User: The target is a cupin domain-containing protein from Hyphomicrobium sp.: MNIHDVSTLLDAMPVAHVTPDMSEGDAIDCMRVLGTFQGCLMGLVHFHGQTGWERHAGGDEMLFILEGETELTQLTPDGEIQKTARKGDVVQIPAGVWHSQRTLSPVKLMFLTVSEGSEGRATRPTGP

The starting binder is a nanobody: EVQLVESGGGLVQAGGSLRLSCVASGISSGLYGMAWYRQPPGNERDWVATINGGITEYADSVKGRFTVSRDNAKNTLYLQMNSLEPEDTATYYCWDEVKEIWGQGTLVTVSS

Here is the predicted structure of the unmutated complex.
């Protein structure tokens, strides 16, 4: 049995300034991974900036926003959906859907993400 | 299958330095939480250092002398060991905290 003091752990993490062209290695270095949960990585990030585009074919992604405010963009067959999430919000992102974040303030969040089969791109994906 | 392979061990005089490497091979999504342990001759395996999220932690006995780092582009974990003492003599193991796998170990012998 493991108990994680998420608030204390996130408070110890300096803010990572992220850009869309950030390398995968640099992105992994910004994550504090706590373990796995039902095949997902369970982890923490503290960041500010614009992410690249990601999708996770292996399953839905969950983000729990613990501090700050972030604008999420999700591509759909009919265009795009853009919504803002803030402290206390849980975001569920469907498997296989391209998404990105632009933070409005530094964000502390917990994530559940399937890493196998995940893809990232610096620029907006084209096509279906 | 994922495997961890340590290298860089050897015989060194007290006061010397060594750099250990731990390379992950096989299907891997990266090195998230990684640690070094060591097993002195005739003793149990002891924790040495951990790196996770760019945050490093060290056992008191090695703090200030050892530095853990990683290069996720190369799937490699490092341990820079400076100011080595005979008490640092051990087989050093890398541990992947997420995948829960051990490396095979690399022997470090520090002579007086």
């Amino acid at each position: 049995m493991n108990i994680h003091d998420v608030s204390t752990l996130l408070d110890a993490m300096p803010v990572a300034h992220v850009t869309p062209d950030m390398s995968e290695g640099d992105a992994i270095d910004c994550m504090r991974v706590l373990g796995t949960f039902q095949g997902c990585l369970m982890g923490l990030v503290h960041f500010h900036g614009q992410t690249g585009w990601e999708r996770h074919a292996g399953g839905d992604e969950m983000l729990f926003i613990l501090e700050g405010e972030t604008e999420l963009t999700q591509l759909t067959p009919d265009g795009e959906i853009q919504k803002t999430a803030r402290k206390g919000d849980v975001v569920q992102i469907p498997a296989g859907v391209w998404h990105s974040q632009r933070t409005l303030s530094p964000v502390k969040l917990m994530f559940l993400t399937v890493s196998e089969g995940s893809e990232g791109r610096a620029t907006r994906p084209t096509g279906p | 299958e994922v495997q961890l392979v340590e290298s860089g061990g050897g015989l060194v005089q007290a006061g010397g330095s060594l750099r250990l490497s731990c390379v992950a091979s096989g299907i891997s999504s990266g090195l998230y939480g990684m640690a070094w342990y060591r097993q002195p001759p005739g003793n149990e395996r002891d924790w040495v250092a951990t790196i996770n999220g760019g945050i490093t932690e060290y056992a008191d006995s090695v703090k200030g002398r050892f530095t853990v780092s990683r290069d996720n582009a190369k799937n490699t974990l490092y341990l820079q060991m400076n100011s080595l003492e005979p008490e640092d003599t051990a087989t050093y193991y890398c541990w992947d905290e997420v995948k829960e796998i051990w490396g095979q170990g690399t022997l470090v012998t520090v002579s007086s």

Where do they meet?

Model: The site includes the target's helical residues Glu24, Gly25, Ile28 and Asp29, loop residues Met31 and Ser115, and strand residues Arg32, Val33 and Leu41. Numbering runs sequentially along each chain, without an antibody scheme. Every structure and binding outcome here is computed rather than measured.

In the binder's CDR1 loop, Tyr32 lies against a hydrophobic patch of target Ile28, Met31, Val33 and Leu41. In CDR2, Asn52, Gly53 and Gly54 hydrogen-bond to the target's backbone. Framework residues Arg70 and Asn72 engage target Asp29, and CDR3's Val98 touches target Val33.

User: Going by the predictions, would I regret ordering a binder with glycine 53 to proline?

Model: Probably; predicted binding gets far worse. Gly53 makes a backbone hydrogen bond with target Met31, and the variant has no reliable placement on the target. Proline lacks an amide hydrogen and restricts the backbone, either of which could disrupt that pairing.

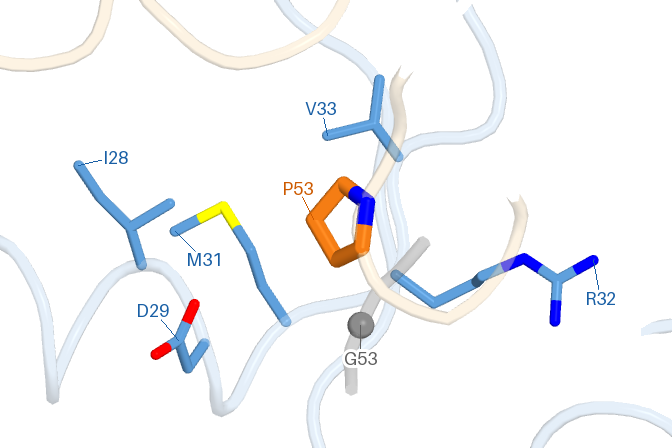
Glycine 53 to proline near target Met31 and Arg32, with the old residue gray, the new one orange and target residues blue. The close-ups each come from a single predicted structure, whose polar contacts are dashed; only those that persist from model to model count as bonds in the text.

User: What is the expected outcome of glycine 53 to aspartate?

Model: Probably greatly diminished binding, again without a dependable bound structure. Aspartate keeps the amide hydrogen, so the shared problem may be that this position has little room or needs glycine's flexibility.

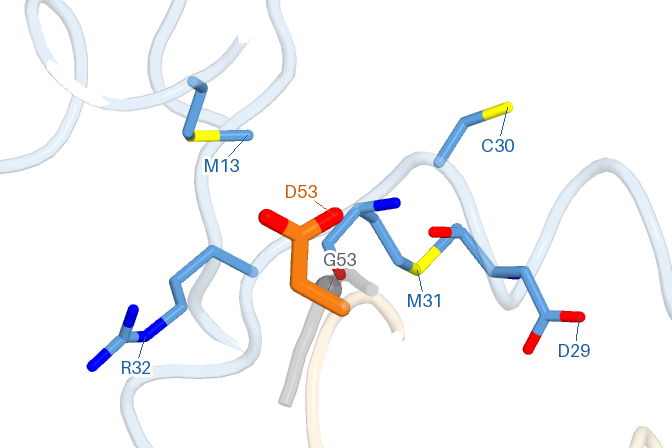
Glycine 53 to aspartate near target Asp29, Met31 and Arg32.

User: Does serine 29 to isoleucine, with tyrosine 32 to methionine, strengthen the modelled hold?

Model: No, predicted binding gets much weaker, and the new contacts are uncertain. Binder Ser29 only grazes target Ile28 and Ser115, whereas Tyr32 covers the hydrophobic patch. Losing that broad ring is a plausible cause, though the two effects cannot be separated.

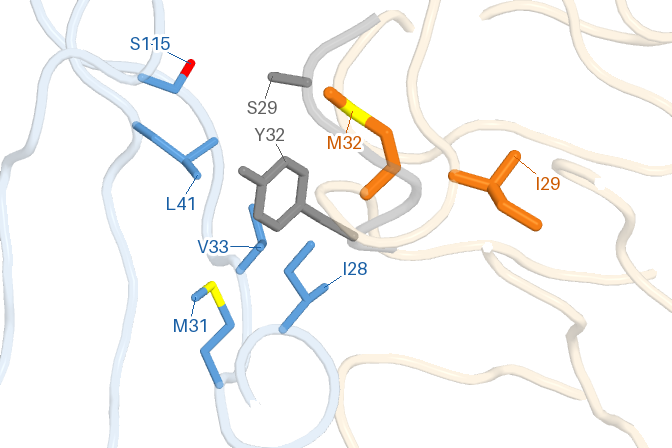
Tyrosine 32 to methionine and serine 29 to isoleucine near target Ile28, Leu41 and Ser115.

User: Do leucine 31 to valine, asparagine 52 to isoleucine and isoleucine 55 to leucine together make predicted binding less effective?

Model: Yes, far less effective in the prediction, with no convincing complex. Beforehand, binder Leu31 brushes target Ile28, Ile55 touches target Met13, and Asn52 rests on target Arg32 while hydrogen-bonding to the backbone of target Val33. Isoleucine's side chain cannot hydrogen-bond, which may matter, but any of the three could contribute.

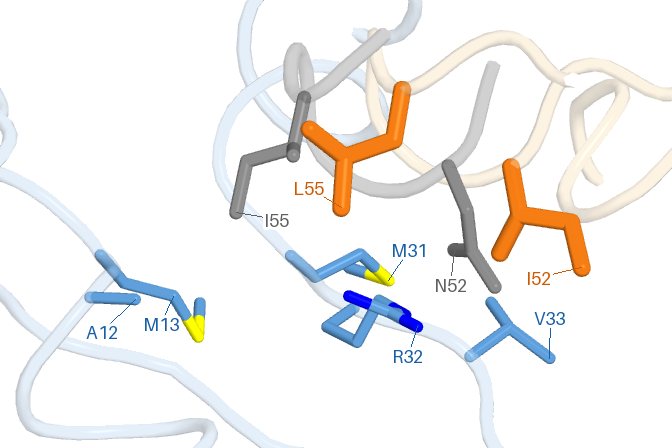
Asparagine 52 to isoleucine and isoleucine 55 to leucine near target Met13, Arg32 and Val33.

User: Is glutamate 57 to tyrosine an order I should expect to regret?

Model: Probably; computed binding gets worse. Glu57, in CDR2, has no lasting target contact, while tyrosine hydrogen-bonds to target Arg32. That gain does not explain the decline. Perhaps the lost negative charge is more useful near the arginine.

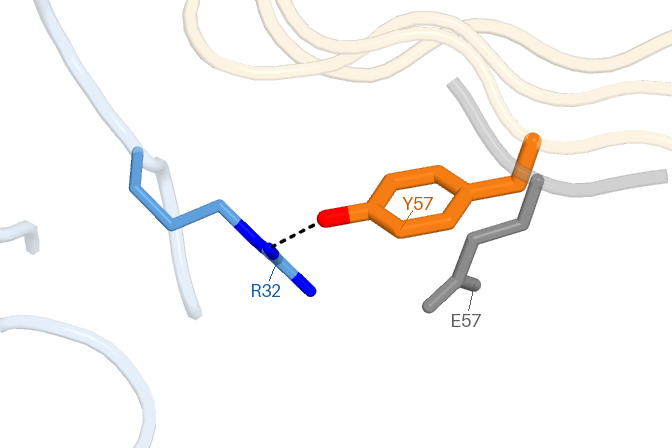
Glutamate 57 to tyrosine beside target Arg32.

User: What should I expect from serine 29 to alanine, glycine 30 to arginine and glycine 54 to lysine?

Model: Improved binding is predicted, and all three enter the working design. Where binder Gly30 only skims target Ile28, Arg30 lies against it and forms a salt bridge with target Glu24. A long side chain with a positive tip suits this partly hydrophobic, acidic helix.

Binder Lys54 rests on target Asp29 in place of glycine's backbone bond, and Asn72 gains a hydrogen bond to the backbone of target Gly25. Binder Ala29 loses serine's faint contacts, and Ile55 leaves target Met13. The salt bridge is an appealing explanation, but credit belongs to the set.

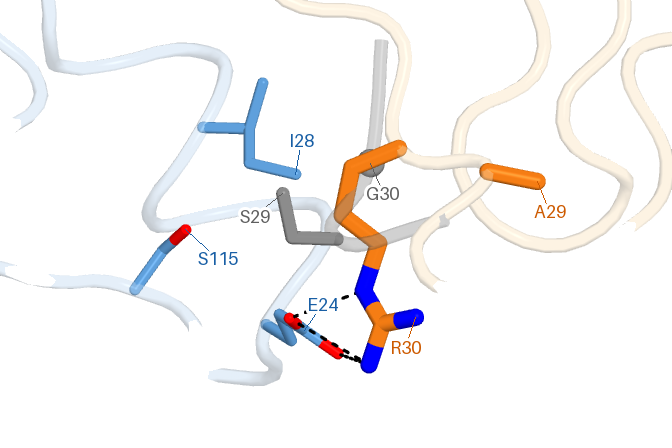
Glycine 30 to arginine and serine 29 to alanine near target Glu24, Ile28 and Ser115.

User: Do isoleucine 27 to arginine, arginine 30 to asparagine and glycine 53 to valine strengthen the predicted grip?

Model: No, modelled binding is much weaker than the working design's, with no trustworthy arrangement. Binder Ile27 has no stable contact to lose, but removing Arg30 takes away the salt bridge to target Glu24. Valine may also crowd the spot where Gly53 lightly touches target Ile28, Asp29 and Met31.

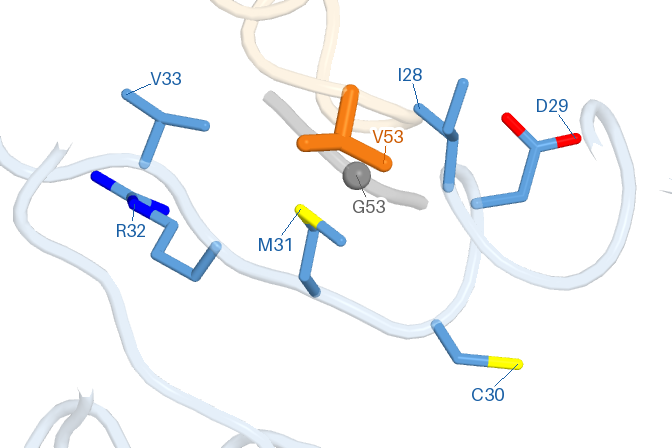
Glycine 53 to valine near target Ile28, Asp29 and Met31.

User: Is glycine 33 to leucine expected to make the binder less effective?

Model: No, it is predicted to be more effective, and leucine joins the working design. Binder Gly33 makes no consistent contact, whereas Leu33 reaches target Val33, plausibly filling a hydrophobic gap. Elsewhere in the binder, Tyr32 gains contact with target Ser115, Asn52 settles against target Val33, and Val98 shifts from that valine to target Leu41.

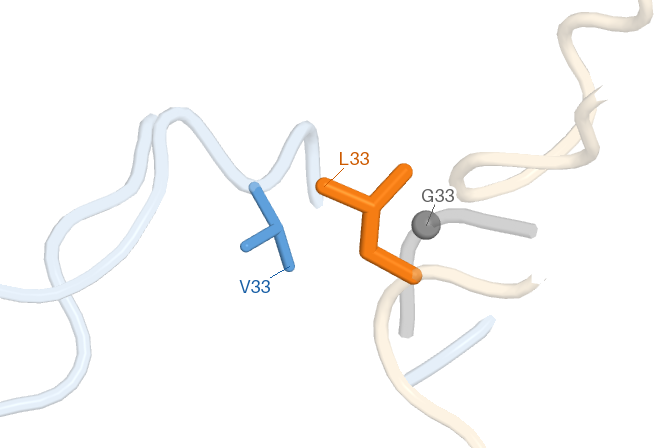
Glycine 33 to leucine beside target Val33.

User: Would the predictions make me regret lysine 54 to arginine?

Model: Not really; predicted binding is about unchanged, so Lys54 stays. Both residues lie against target Asp29, and the arginine variant adds a backbone hydrogen bond there without evident benefit. Either long, positive side chain seems to suit this acidic neighbor.

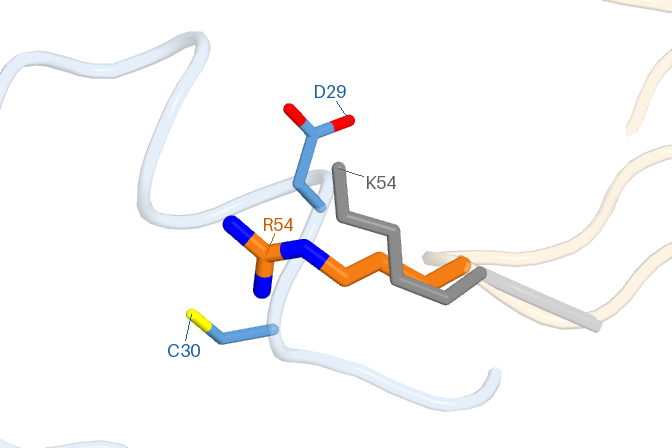
Lysine 54 to arginine near target Asp29 and Cys30.

User: What is the expected outcome of asparagine 52 to serine?

Model: Probably unchanged binding, so the working design keeps Asn52. Serine retains the contact with target Arg32 and the bond to target Val33's backbone, but stops packing against that valine. In possible compensation, binder Gly53 regains its backbone bond with target Met31, and Glu57 forms a salt bridge with target Arg32.

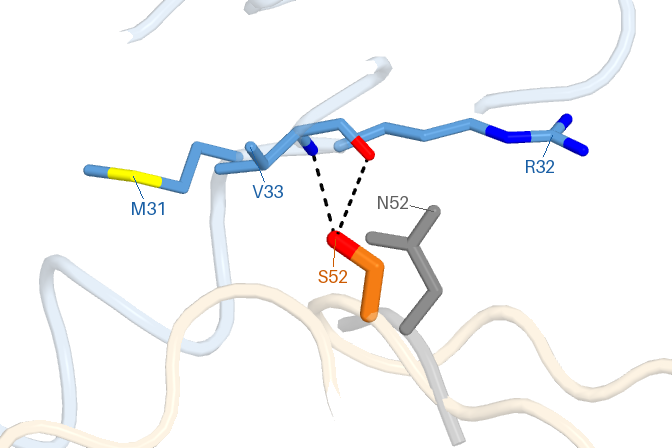
Asparagine 52 to serine near target Met31, Arg32 and Val33.

User: Does leucine 33 to threonine, with asparagine 52 to aspartate, strengthen computed binding?

Model: No, it is predicted to be much weaker. Both new residues hydrogen-bond to target Val33's backbone, Asp52 adds a salt bridge with target Arg32, and binder Ser28 bonds to target Glu116. However, leucine's packing disappears, binder Tyr32 leaves target Ser115, and Val98 moves from target Leu41 back to target Val33. The added polar bonds may not repay the lost packing and the cost of stripping water from polar groups.

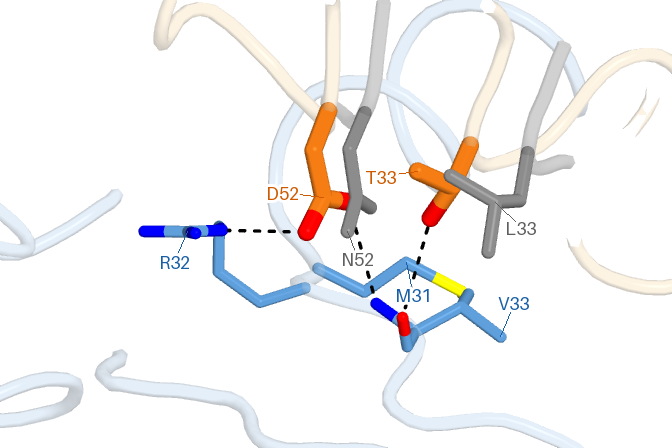
Asparagine 52 to aspartate and leucine 33 to threonine near target Arg32 and Val33.

User: Do serine 28 to glycine and isoleucine 55 to alanine leave the modelled binder less effective?

Model: No, predicted binding improves, and both are carried forward. Binder Gly28 loses serine's glancing contact with target Glu116. Ile55, by now resting on target Arg32, becomes an alanine that hardly reaches it. These reduced contacts do not explain the gain, although smaller residues might let the loops settle more comfortably.

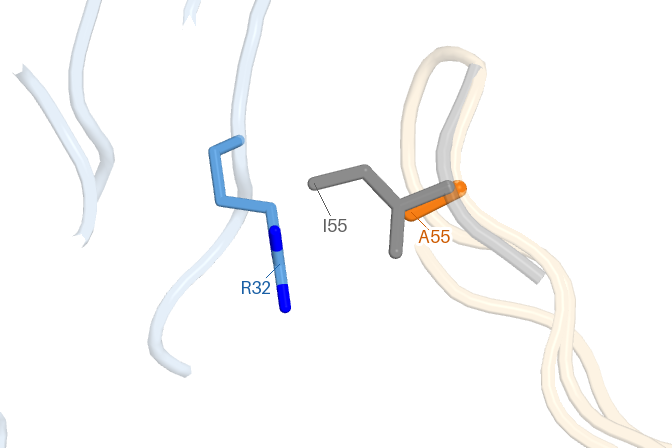
Isoleucine 55 to alanine beside target Arg32.

User: Should I expect to regret ordering asparagine 52 to lysine?

Model: Probably; predicted binding gets far worse, and the variant cannot be placed reliably. Asn52 fits against target Arg32 and Val33, where lysine may be too long and could be repelled by the arginine.

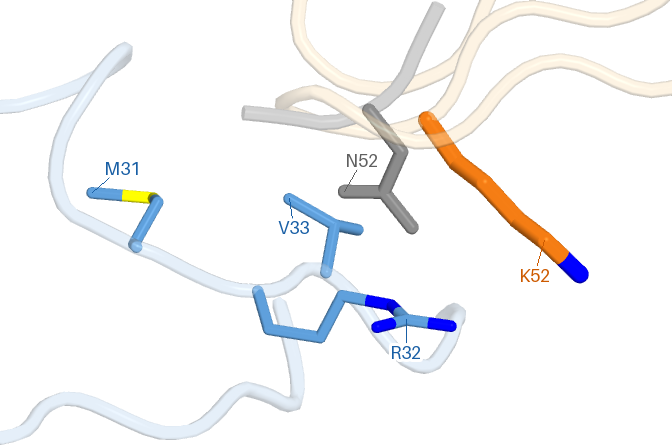
Asparagine 52 to lysine near target Met31, Arg32 and Val33.

User: What is expected from leucine 33 to tryptophan plus asparagine 52 to tryptophan?

Model: Sharply diminished binding is predicted, with no credible bound geometry. Binder Leu33 and Asn52 both already touch target Val33, so two large rings probably overfill that space. Whether either would fit alone is unresolved.

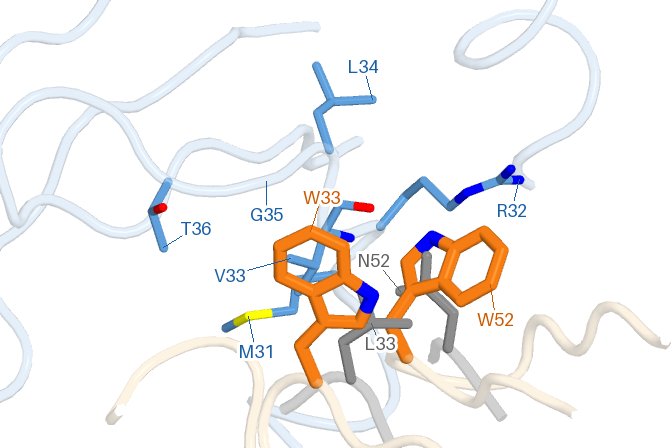
Asparagine 52 to tryptophan and leucine 33 to tryptophan near target Arg32, Val33 and Thr36.

User: Do leucine 31 to phenylalanine and tyrosine 32 to arginine tighten the predicted hold?

Model: No, computed binding gets weaker. Binder position 31 only grazes target Ile28 either way. The new arginine keeps tyrosine's contacts with target Ile28 and Leu41 but loses target Met31 and Ser115. Binder Lys54 also loses a backbone bond to target Asp29 that the working design now has. A charged chain is probably a poor substitute for a ring on this patch.

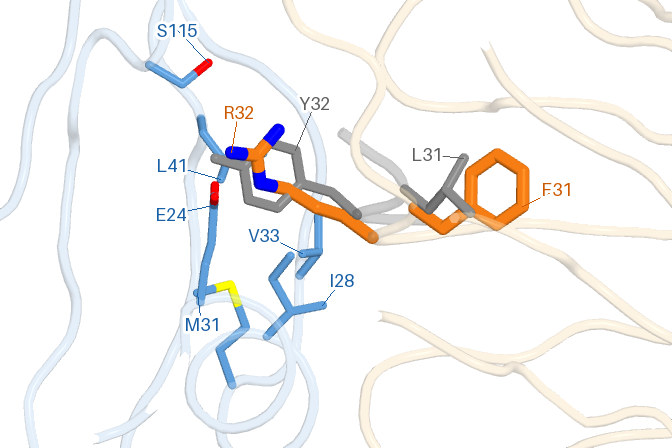
Tyrosine 32 to arginine and leucine 31 to phenylalanine near target Ile28, Met31 and Leu41.

User: Are arginine 30 to lysine and glutamate 100 to lysine predicted to make the binder less effective?

Model: No; it is predicted to be about equally effective, and neither is adopted. Binder Lys30 reproduces arginine's packing on target Glu24 and Ile28, along with the salt bridge. Position 100, in CDR3, has no persistent target contact with either charge.

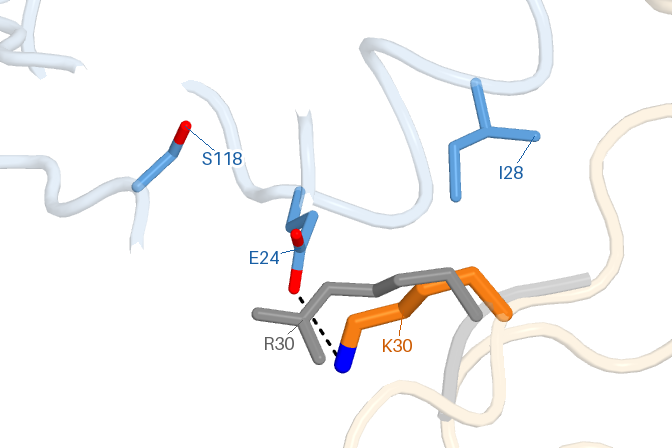
Arginine 30 to lysine near target Glu24 and Ile28.

User: On predicted binding, would I regret arginine 30 to histidine with tyrosine 32 to glutamine?

Model: Probably; modelled binding gets worse. Binder His30 hydrogen-bonds to target Glu24 but lacks arginine's salt bridge and packing, consistent with a shorter, mostly neutral side chain. Binder Gln32 touches target Ile28, Val33 and Leu41 but gives up target Met31 and Ser115. Either replacement could account for the decline.

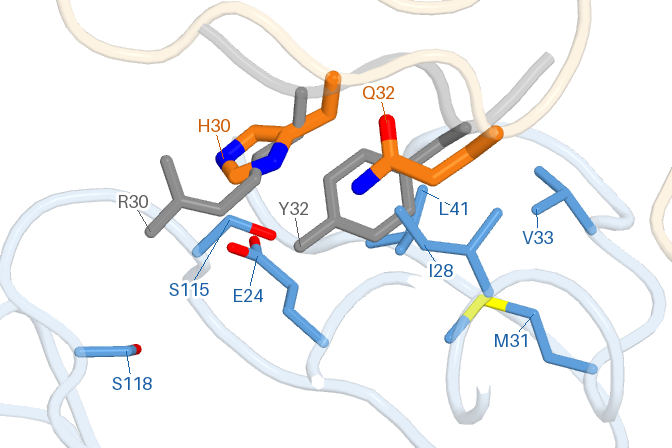
Tyrosine 32 to glutamine and arginine 30 to histidine near target Glu24, Ile28 and Leu41.

User: Which design comes out best?

Model: The working design, with a confidently modelled interface and far better predicted binding than the start: EVQLVESGGGLVQAGGSLRLSCVASGIGARLYLMAWYRQPPGNERDWVATINGKATEYADSVKGRFTVSRDNAKNTLYLQMNSLEPEDTATYYCWDEVKEIWGQGTLVTVSS

It carries serine 28 to glycine, serine 29 to alanine, glycine 30 to arginine, glycine 33 to leucine, glycine 54 to lysine and isoleucine 55 to alanine.

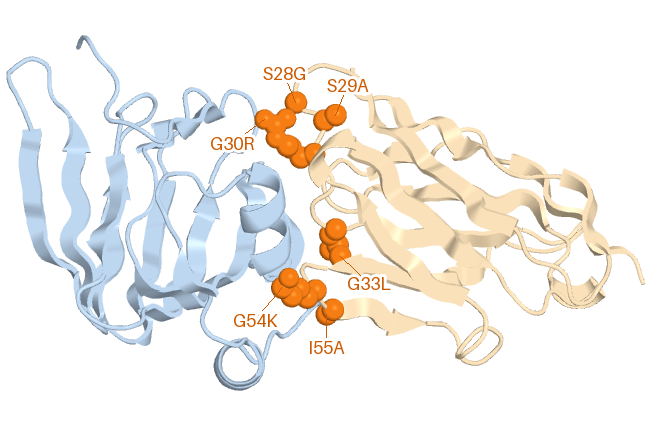
The final complex, with the target pale blue, the binder pale orange and side chains that differ from the start as orange spheres.

User: What does this target want from a binder?

Model: In CDR1, the predictions favor arginine or lysine at 30 for target Glu24 and Ile28, tyrosine at 32 across target Ile28, Met31 and Leu41, and leucine at 33 against target Val33. That leucine is the only improvement isolated by a single replacement.

In CDR2, they favor a small, neutral, polar residue at 52, asparagine or serine, to meet target Val33's backbone, followed by glycine at 53. Lysine or arginine fits at 54 beside target Asp29, and glutamate is preferred to tyrosine at 57. Small residues at binder positions 28, 29 and 55 accompany gains, though only in combinations. Binder Arg70 and Asn72 supply polar bonds to target Asp29, and Val98 covers target Leu41, but alternatives there are untested.

The predictions argue against adding a side chain at 53, putting bulk or charge at 52, or giving up the ring at 32, the positive charge at 30 or the leucine at 33, though much of that evidence comes from combined replacements. They favor preserving close hydrophobic packing over adding polar bonds at its expense.